Designing a minibinder against a DUF5753 protein

The target is a DUF5753 domain-containing protein from Actinosynnema sp. ALI-1.44, possibly just one domain of it. Its binding site consists of strands rich in hydrophobic residues, bordered by helices and loops that carry several acidic side chains.

Target sequence: MVLRKRNPLHIHTLIDEAALRRIIGTRAVMVDQLDHLVEMAKMANVTIQVLPLDLCTPGPYSGTMILLSYPESDEPDSAYVESMAGGETIGDDAVVATLSNVWEDIAAAAPSPQKSIKAIKAIRGEHAGR

Starting binder, 77 residues: EKEIIIRALLGGDSPRFFAKFSSSFSSSSTLFSFIYQAFKRFYKSVSDPKLYKRLRRFLDAMEDNGFAPEISIEEDN

Here is the predicted structure of the unmutated complex.
């Protein structure tokens, strides 16, 4: 029996394939982390897409971007971006709209969540075989 | 029940992602708990009341969905 959540949260994450291939720690650690991603992808409120190394995008995005949306309210979207230089919250509506459009374009070009999970498992197997 | 939607992009050089993978991995350290802790640190420094309220709602939603670390507290930086 699944209990309803009081404040439902839906997460849609795009992950650059490079982040899954770079070995941080040991290969065994990478295997454990990729297995965890596969388990999180089974949650009904979690969607994961992997961005292949050959995906044609307007340019590489090397940092972290998080867009917060409140679709059932009048509140505007907001964004948090982080790079090696640090993190920044963005409230300017025009900038947030631009970031949202870029995110949506990338998500639309990326393989489906199902294909993405297969890619995660394949990369996991490469780490485990070495 | 008002929804909160997170759309995230984790690039290849995501500094916080690297830090979590490189320094201390455990069964309780996950991508989403890393995101939660990053926002919790930022939330403590926010002085704008409207942004504060939005971030608190986001943190509450993550806690309600089990994305917060199982260890709460001890250390606030």
């Amino acid at each position: 029996m699944v209990l309803r959540k009081r404040n439902p949260l839906h997460i849609h994450t795009l992950i650059d394939e490079a982040a899954l291939r770079r070995i941080i720690g040991t290969r065994a650690v990478m295997v454990d982390q990729l297995d965890h991603l596969v388990e999180m992808a089974k949650m009904a409120n979690v969607t994961i897409q992997v961005l292949p190394l050959d995906l044609c995008t307007p340019g590489p995005y090397s940092g972290t971007m998080i867009l917060l949306s409140y679709p059932e309210s009048d509140e505007p979207d907001s964004a948090y971006v982080e790079s090696m230089a640090g993190g920044e919250t963005i409230g300017d509506d025009a900038v947030v709209a631009t970031l949202s459009n870029v995110w949506e374009d990338i998500a639309a070009a990326a393989p489906s969540p199902q294909k993405s999970i297969k890619a995660i498992k394949a990369i996991r197997g490469e780490h485990a075989g070495r | 029940e008002k929804e909160i939607i997170i759309r995230a992009l984790l690039g290849g050089d995501s500094p916080r992602f690297f830090a979590k993978f490189s320094s201390s991995f455990s069964s309780s350290s996950t991508l989403f708990s890393f995101i939660y802790q990053a926002f919790k640190r930022f939330y403590k420094s926010v002085s704008d009341p409207k942004l504060y309220k939005r971030l608190r709602r986001f943190l509450d939603a993550m806690e309600d969905n089990g994305f917060a670390p199982e260890i709460s507290i001890e250390e606030d930086n």

All structures and binding outcomes here are computed predictions, and none has been measured. Each candidate makes substitutions in the parent, the best binder so far.

Problem: What is the expected effect of L9V/D64L on binding?

Solution: Little change is expected, so the parent stays. In the binder's strand, valine keeps the backbone hydrogen bond to target M65 and trades packing against target Y61 for W103. In helix 3, L64 loses the hydrogen bond to target N7, but binder N65 picks one up.

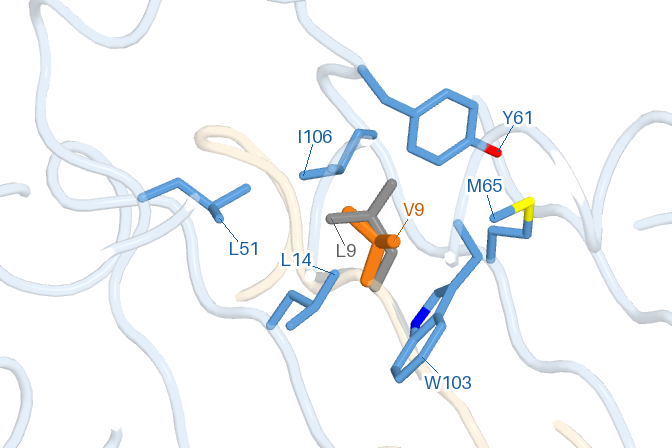
L9V is shown near target L14, Y61, M65 and W103, with the old side chain gray, the new one orange and target residues blue. Here and below, any dashes link polar atoms that lie close in one sampled model; the text follows the consensus of the predictions, so the two can differ.

Problem: Is binding up, down or flat after S29D?

Solution: Flat, as modelled. This loop serine only grazes target Q33, and aspartate finds no lasting partner.

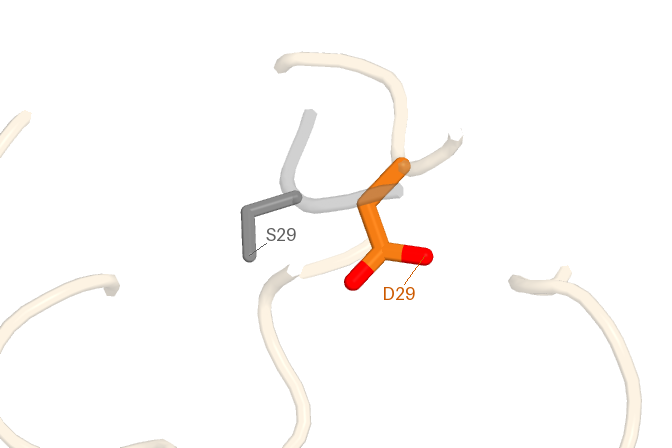
S29D is shown with no target residue near enough to draw.

Problem: Is L9F/F32I a gain or a loss?

Solution: A predicted wash. Binder F9 keeps the backbone bond to target M65 and reaches target L51 and I106 instead of L14. In helix 2, the smaller I32 holds target I11 and M40 but loses V46. Both positions seem to accept other hydrophobic shapes.

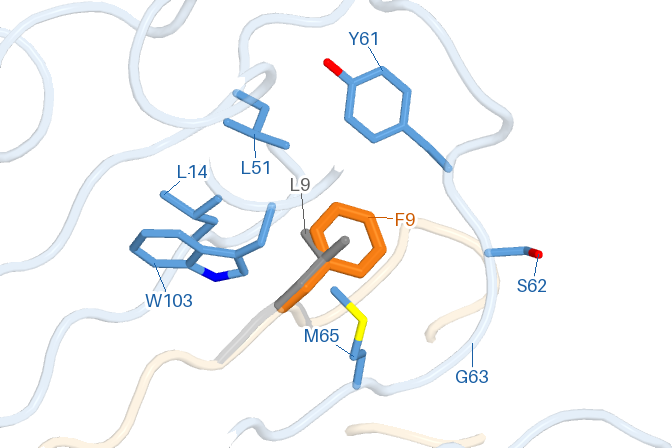
L9F is shown among target L14, L51, Y61 and M65.

Problem: How should G11E/R57A affect binding?

Solution: Binding is expected to weaken, and the pair is dropped. Binder G11 bonds to the backbone of target G63 just past the strand, while binder R57 brushes target Y70 and E75. Glutamate may not fit that turn, but the candidate cannot be placed reliably, and neither substitution is isolated.

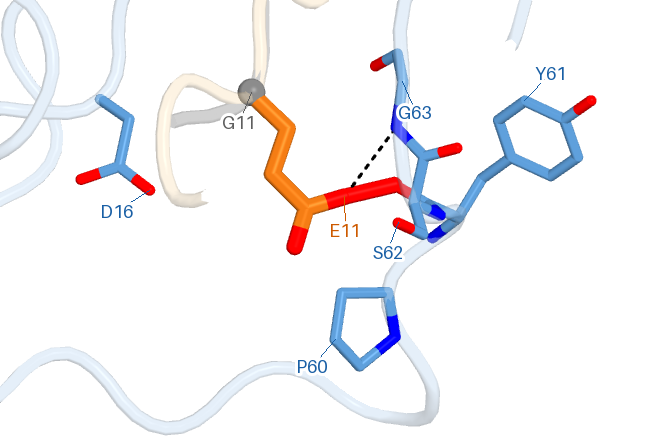
G11E is shown beside target D16, S62 and G63.

Problem: Up, down or flat after R7I/L51R?

Solution: Down, by prediction, with no dependable bound structure. The parent's strand residue R7 forms salt bridges with target D77 and E104 and hydrogen bonds with S69 and S100, which an isoleucine side chain cannot do. That loss is a plausible cause, though the new charge at binder position 51, previously without a stable contact, may contribute.

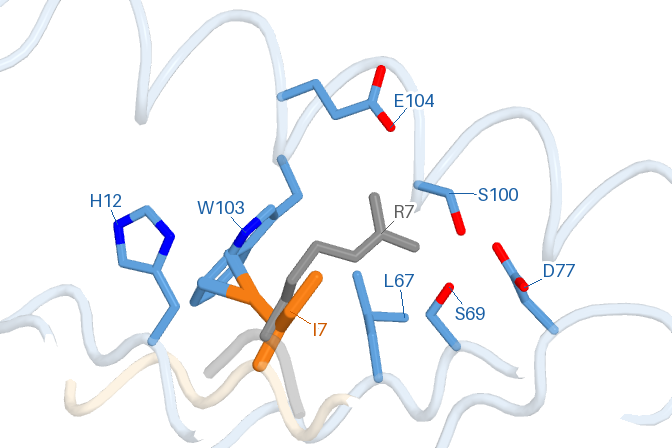
R7I is shown with target S69, D77, S100 and E104.

Problem: Does R54F/F58R bring a gain or a loss?

Solution: Neither, in the model. In helix 3, F54 still lies against target Y70 but loses the backbone hydrogen bond to it and the contact with target P76. Position 58 leaves target L68 for P8. New packing elsewhere, including binder R41 against target Y80, may compensate.

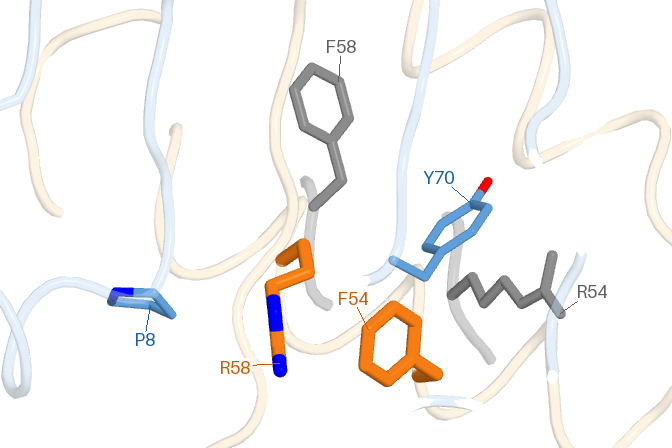
R54F/F58R is shown near target P8 and Y70, with the old binder overlaid on the new pose.

Problem: What effect is expected from D60Y?

Solution: Essentially none is predicted. Neither aspartate nor tyrosine engages the target consistently from this helix 3 position.

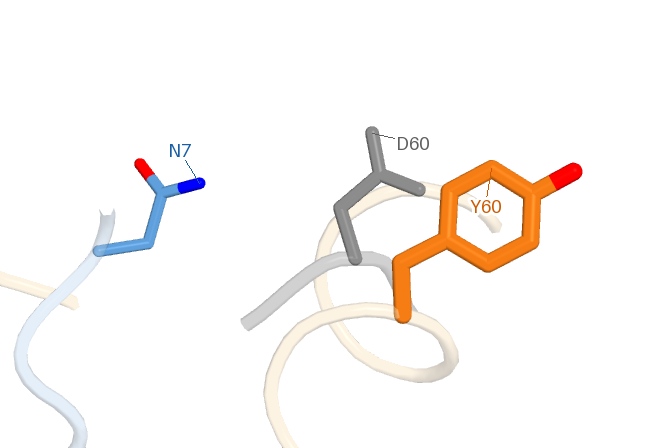
D60Y is shown near target N7.

Problem: Does F18V/A61V send binding up, down or nowhere?

Solution: Computed binding stays flat. In helix 1, V18 keeps target I24 and adds A19 and M30, while V61 in helix 3 moves from target N7 to L9. The binder loop loses hydrogen bonds to target S62 and G63, perhaps offsetting the added hydrophobic packing.

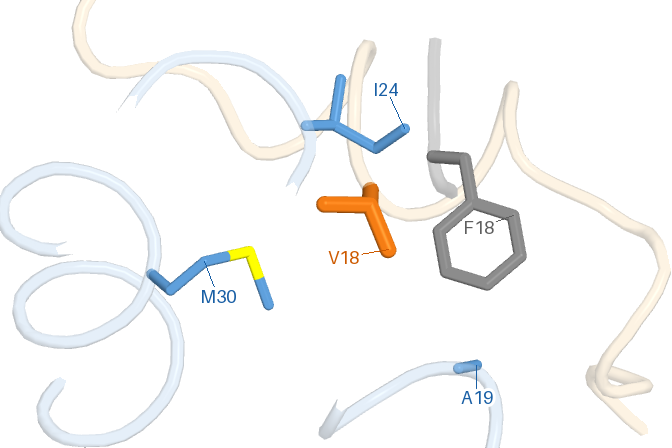
F18V is shown with target A19, I24 and M30, the old binder overlaid on the new pose.

Problem: Is I6E/D64L a gain or a loss?

Solution: A predicted loss, with no trustworthy pose. Binder I6 pairs with the backbone of target H10 and H12 and rests against target L9 and I11. Since D64L is tolerated alongside L9V, the likelier cause is glutamate's charge in this hydrophobic patch.

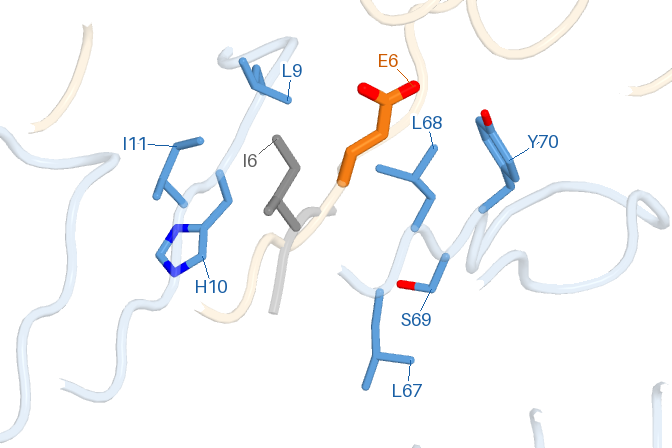
I6E is shown among target L9, H10, I11 and L68.

Problem: What should S14D/F32A do to binding?

Solution: It is expected to change little. Binder position 14 gives up hydrogen bonds to target S62, G63 and T64, and A32 only skims target I11, losing M40 and V46. New contacts, such as binder F17 with target T64, do not clearly explain this tolerance.

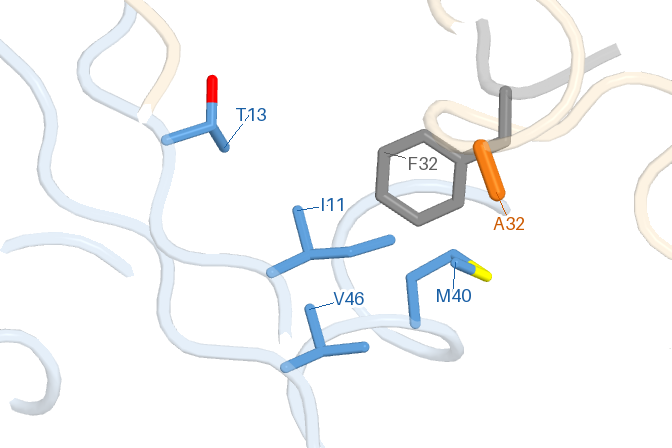
F32A is shown with target I11, M40 and V46.

Problem: Up, down or flat after D60L?

Solution: Flat, by prediction. Like aspartate and tyrosine, leucine finds no steady partner here, suggesting that this side chain matters little to the interface.

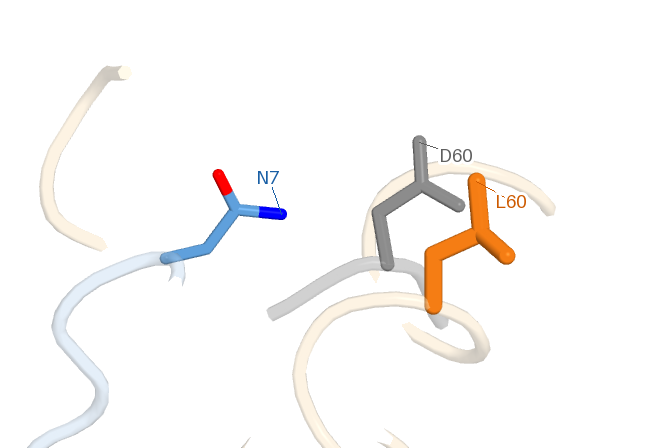
D60L is shown near target N7.

Problem: Would S14G/F39Y count as a gain or a loss?

Solution: The model suggests neither. In helix 2, Y39 keeps its packing against target I66, adds a hydrogen bond to that residue's backbone and reaches target L68 and Y80. Binder G14 loses serine's hydrogen bonds, so the effects may cancel.

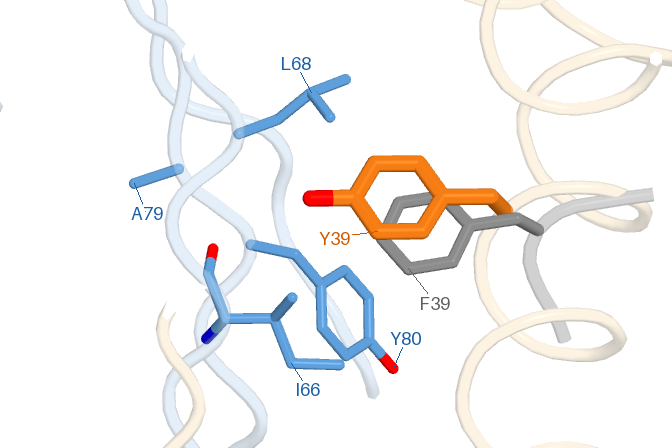
F39Y is shown among target I66, L68, A79 and Y80.

Problem: What is the expected effect of F17M/S29R?

Solution: No appreciable change is expected. In helix 1, flexible M17 settles against target G63, E82 and S83, whereas phenylalanine only brushes target A19. Binder position 29 still just grazes target Q33.

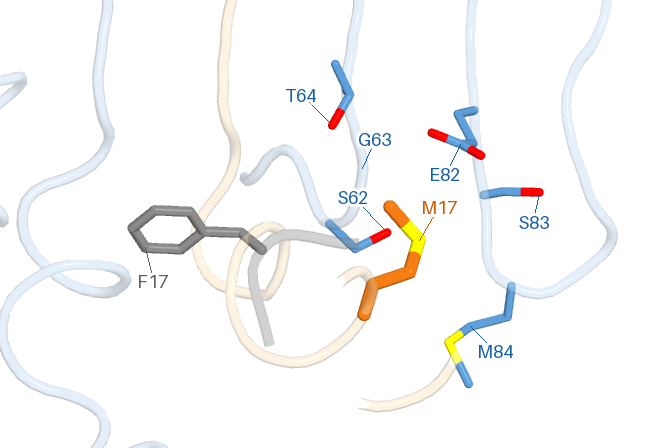
F17M is shown near target G63, E82 and S83, with the old binder overlaid on the new pose.

Problem: Is binding up, down or flat with F17L?

Solution: Flat in the model, so the starting design remains the parent. Leucine reaches target G63, E82, S83 and M84. This partly polar surface may offer little reward for hydrophobic packing.

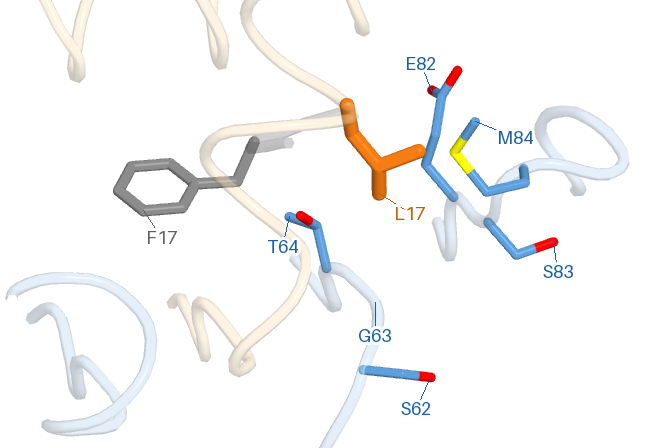
F17L is shown near target G63, E82, S83 and M84, with the old binder overlaid on the new pose.

Problem: Is R54S a gain or a loss?

Solution: A large predicted gain, and this candidate becomes the parent. Serine keeps the backbone hydrogen bond and packing with target Y70, adds contact with E75 and hydrogen-bonds to the backbone of P76. Elsewhere, binder F34 gains target I66 and Y80, although binder R7 loses its salt bridge to target D77. A small polar residue may seat helix 3 against this target loop better than bulky arginine or phenylalanine does.

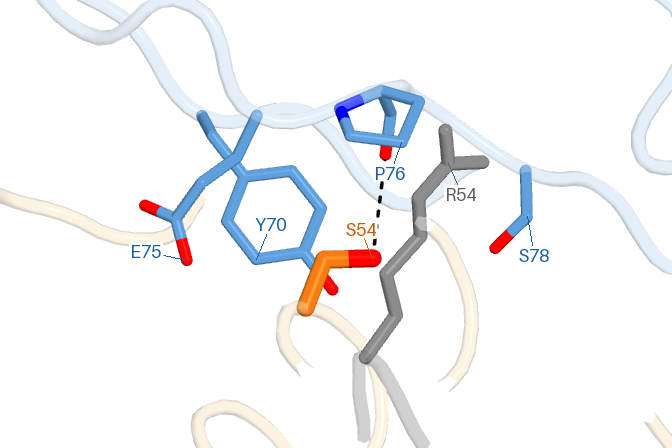
R54S is shown with target Y70, E75, P76 and S78.

Problem: How should R57G affect binding?

Solution: Binding is expected to fall sharply, so the R54S parent stays. In that parent, binder R57 forms a salt bridge with target E75 and a hydrogen bond with target N7. Glycine loses both and may also destabilize helix 3.

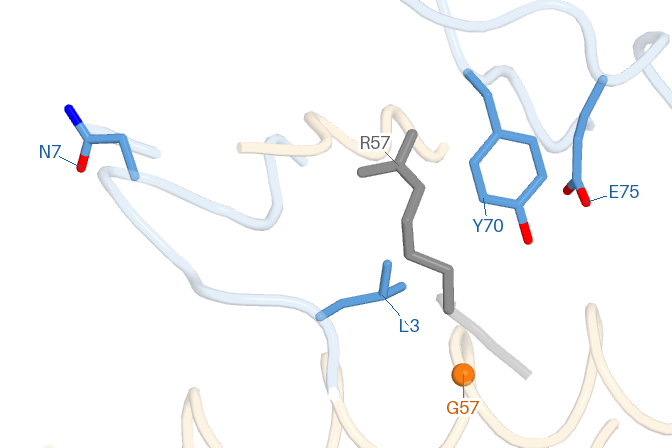
R57G is shown near target N7, Y70 and E75.

Problem: Up, down or flat after A19L/N65Q?

Solution: Up, by prediction, and both substitutions are carried forward. In helix 1, position 19 loses contact with target I24, while binder F18 gains target M30. In helix 3, asparagine touches target K5 and bonds to the backbone of target N7, whereas the longer glutamine both bonds to N7 and lies against it. Neither substitution can be credited alone.

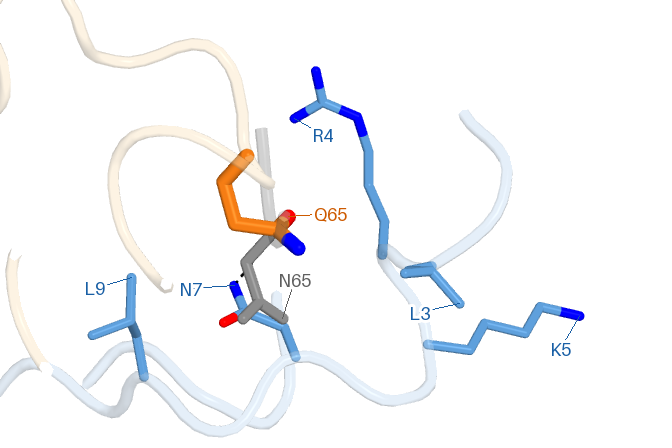
N65Q is shown near target K5, N7 and L9.

The best design overall carries A19L/R54S/N65Q and is predicted to bind far better than the start, with a confidently modelled interface.

Final sequence: EKEIIIRALLGGDSPRFFLKFSSSFSSSSTLFSFIYQAFKRFYKSVSDPKLYKSLRRFLDAMEDQGFAPEISIEEDN

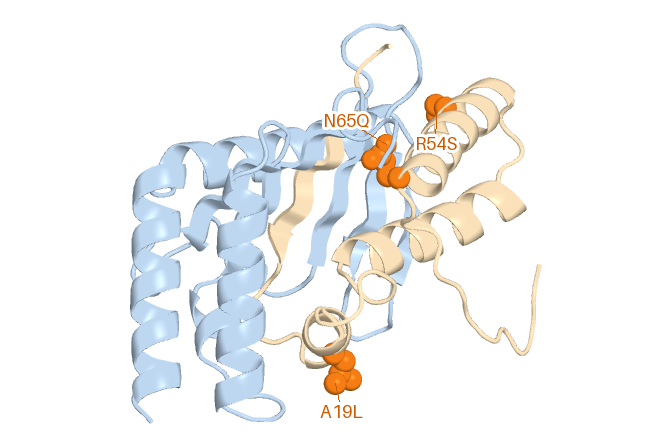
The final complex shows the target in pale blue and the binder in pale orange, with side chains that differ from the start as orange spheres.

The predictions favor a binder whose strand, positions 4 to 10, pairs with the target's backbone along P8 to D16 on one side and M65 to S69 on the other. They support keeping a hydrophobic residue at binder position 6, arginine at 7 facing target E104, and glycine at 11, although each inference rests on a paired substitution. Binder position 9 accepts several hydrophobic sizes, and an aromatic residue at 39 covers target I66, L68 and Y80.

The clearest preferences lie in binder helix 3: small, polar serine at 54 beside target Y70 and P76, and arginine at 57 facing target E75. Glutamine at binder position 65 is favored together with leucine at 19. The predictions argue against glycine at 57 and, less directly, against glutamate at 6 or 11 and isoleucine at 7. The substitutions tried at binder positions 17, 29 and 60 bring no computed benefit, even when they add contacts.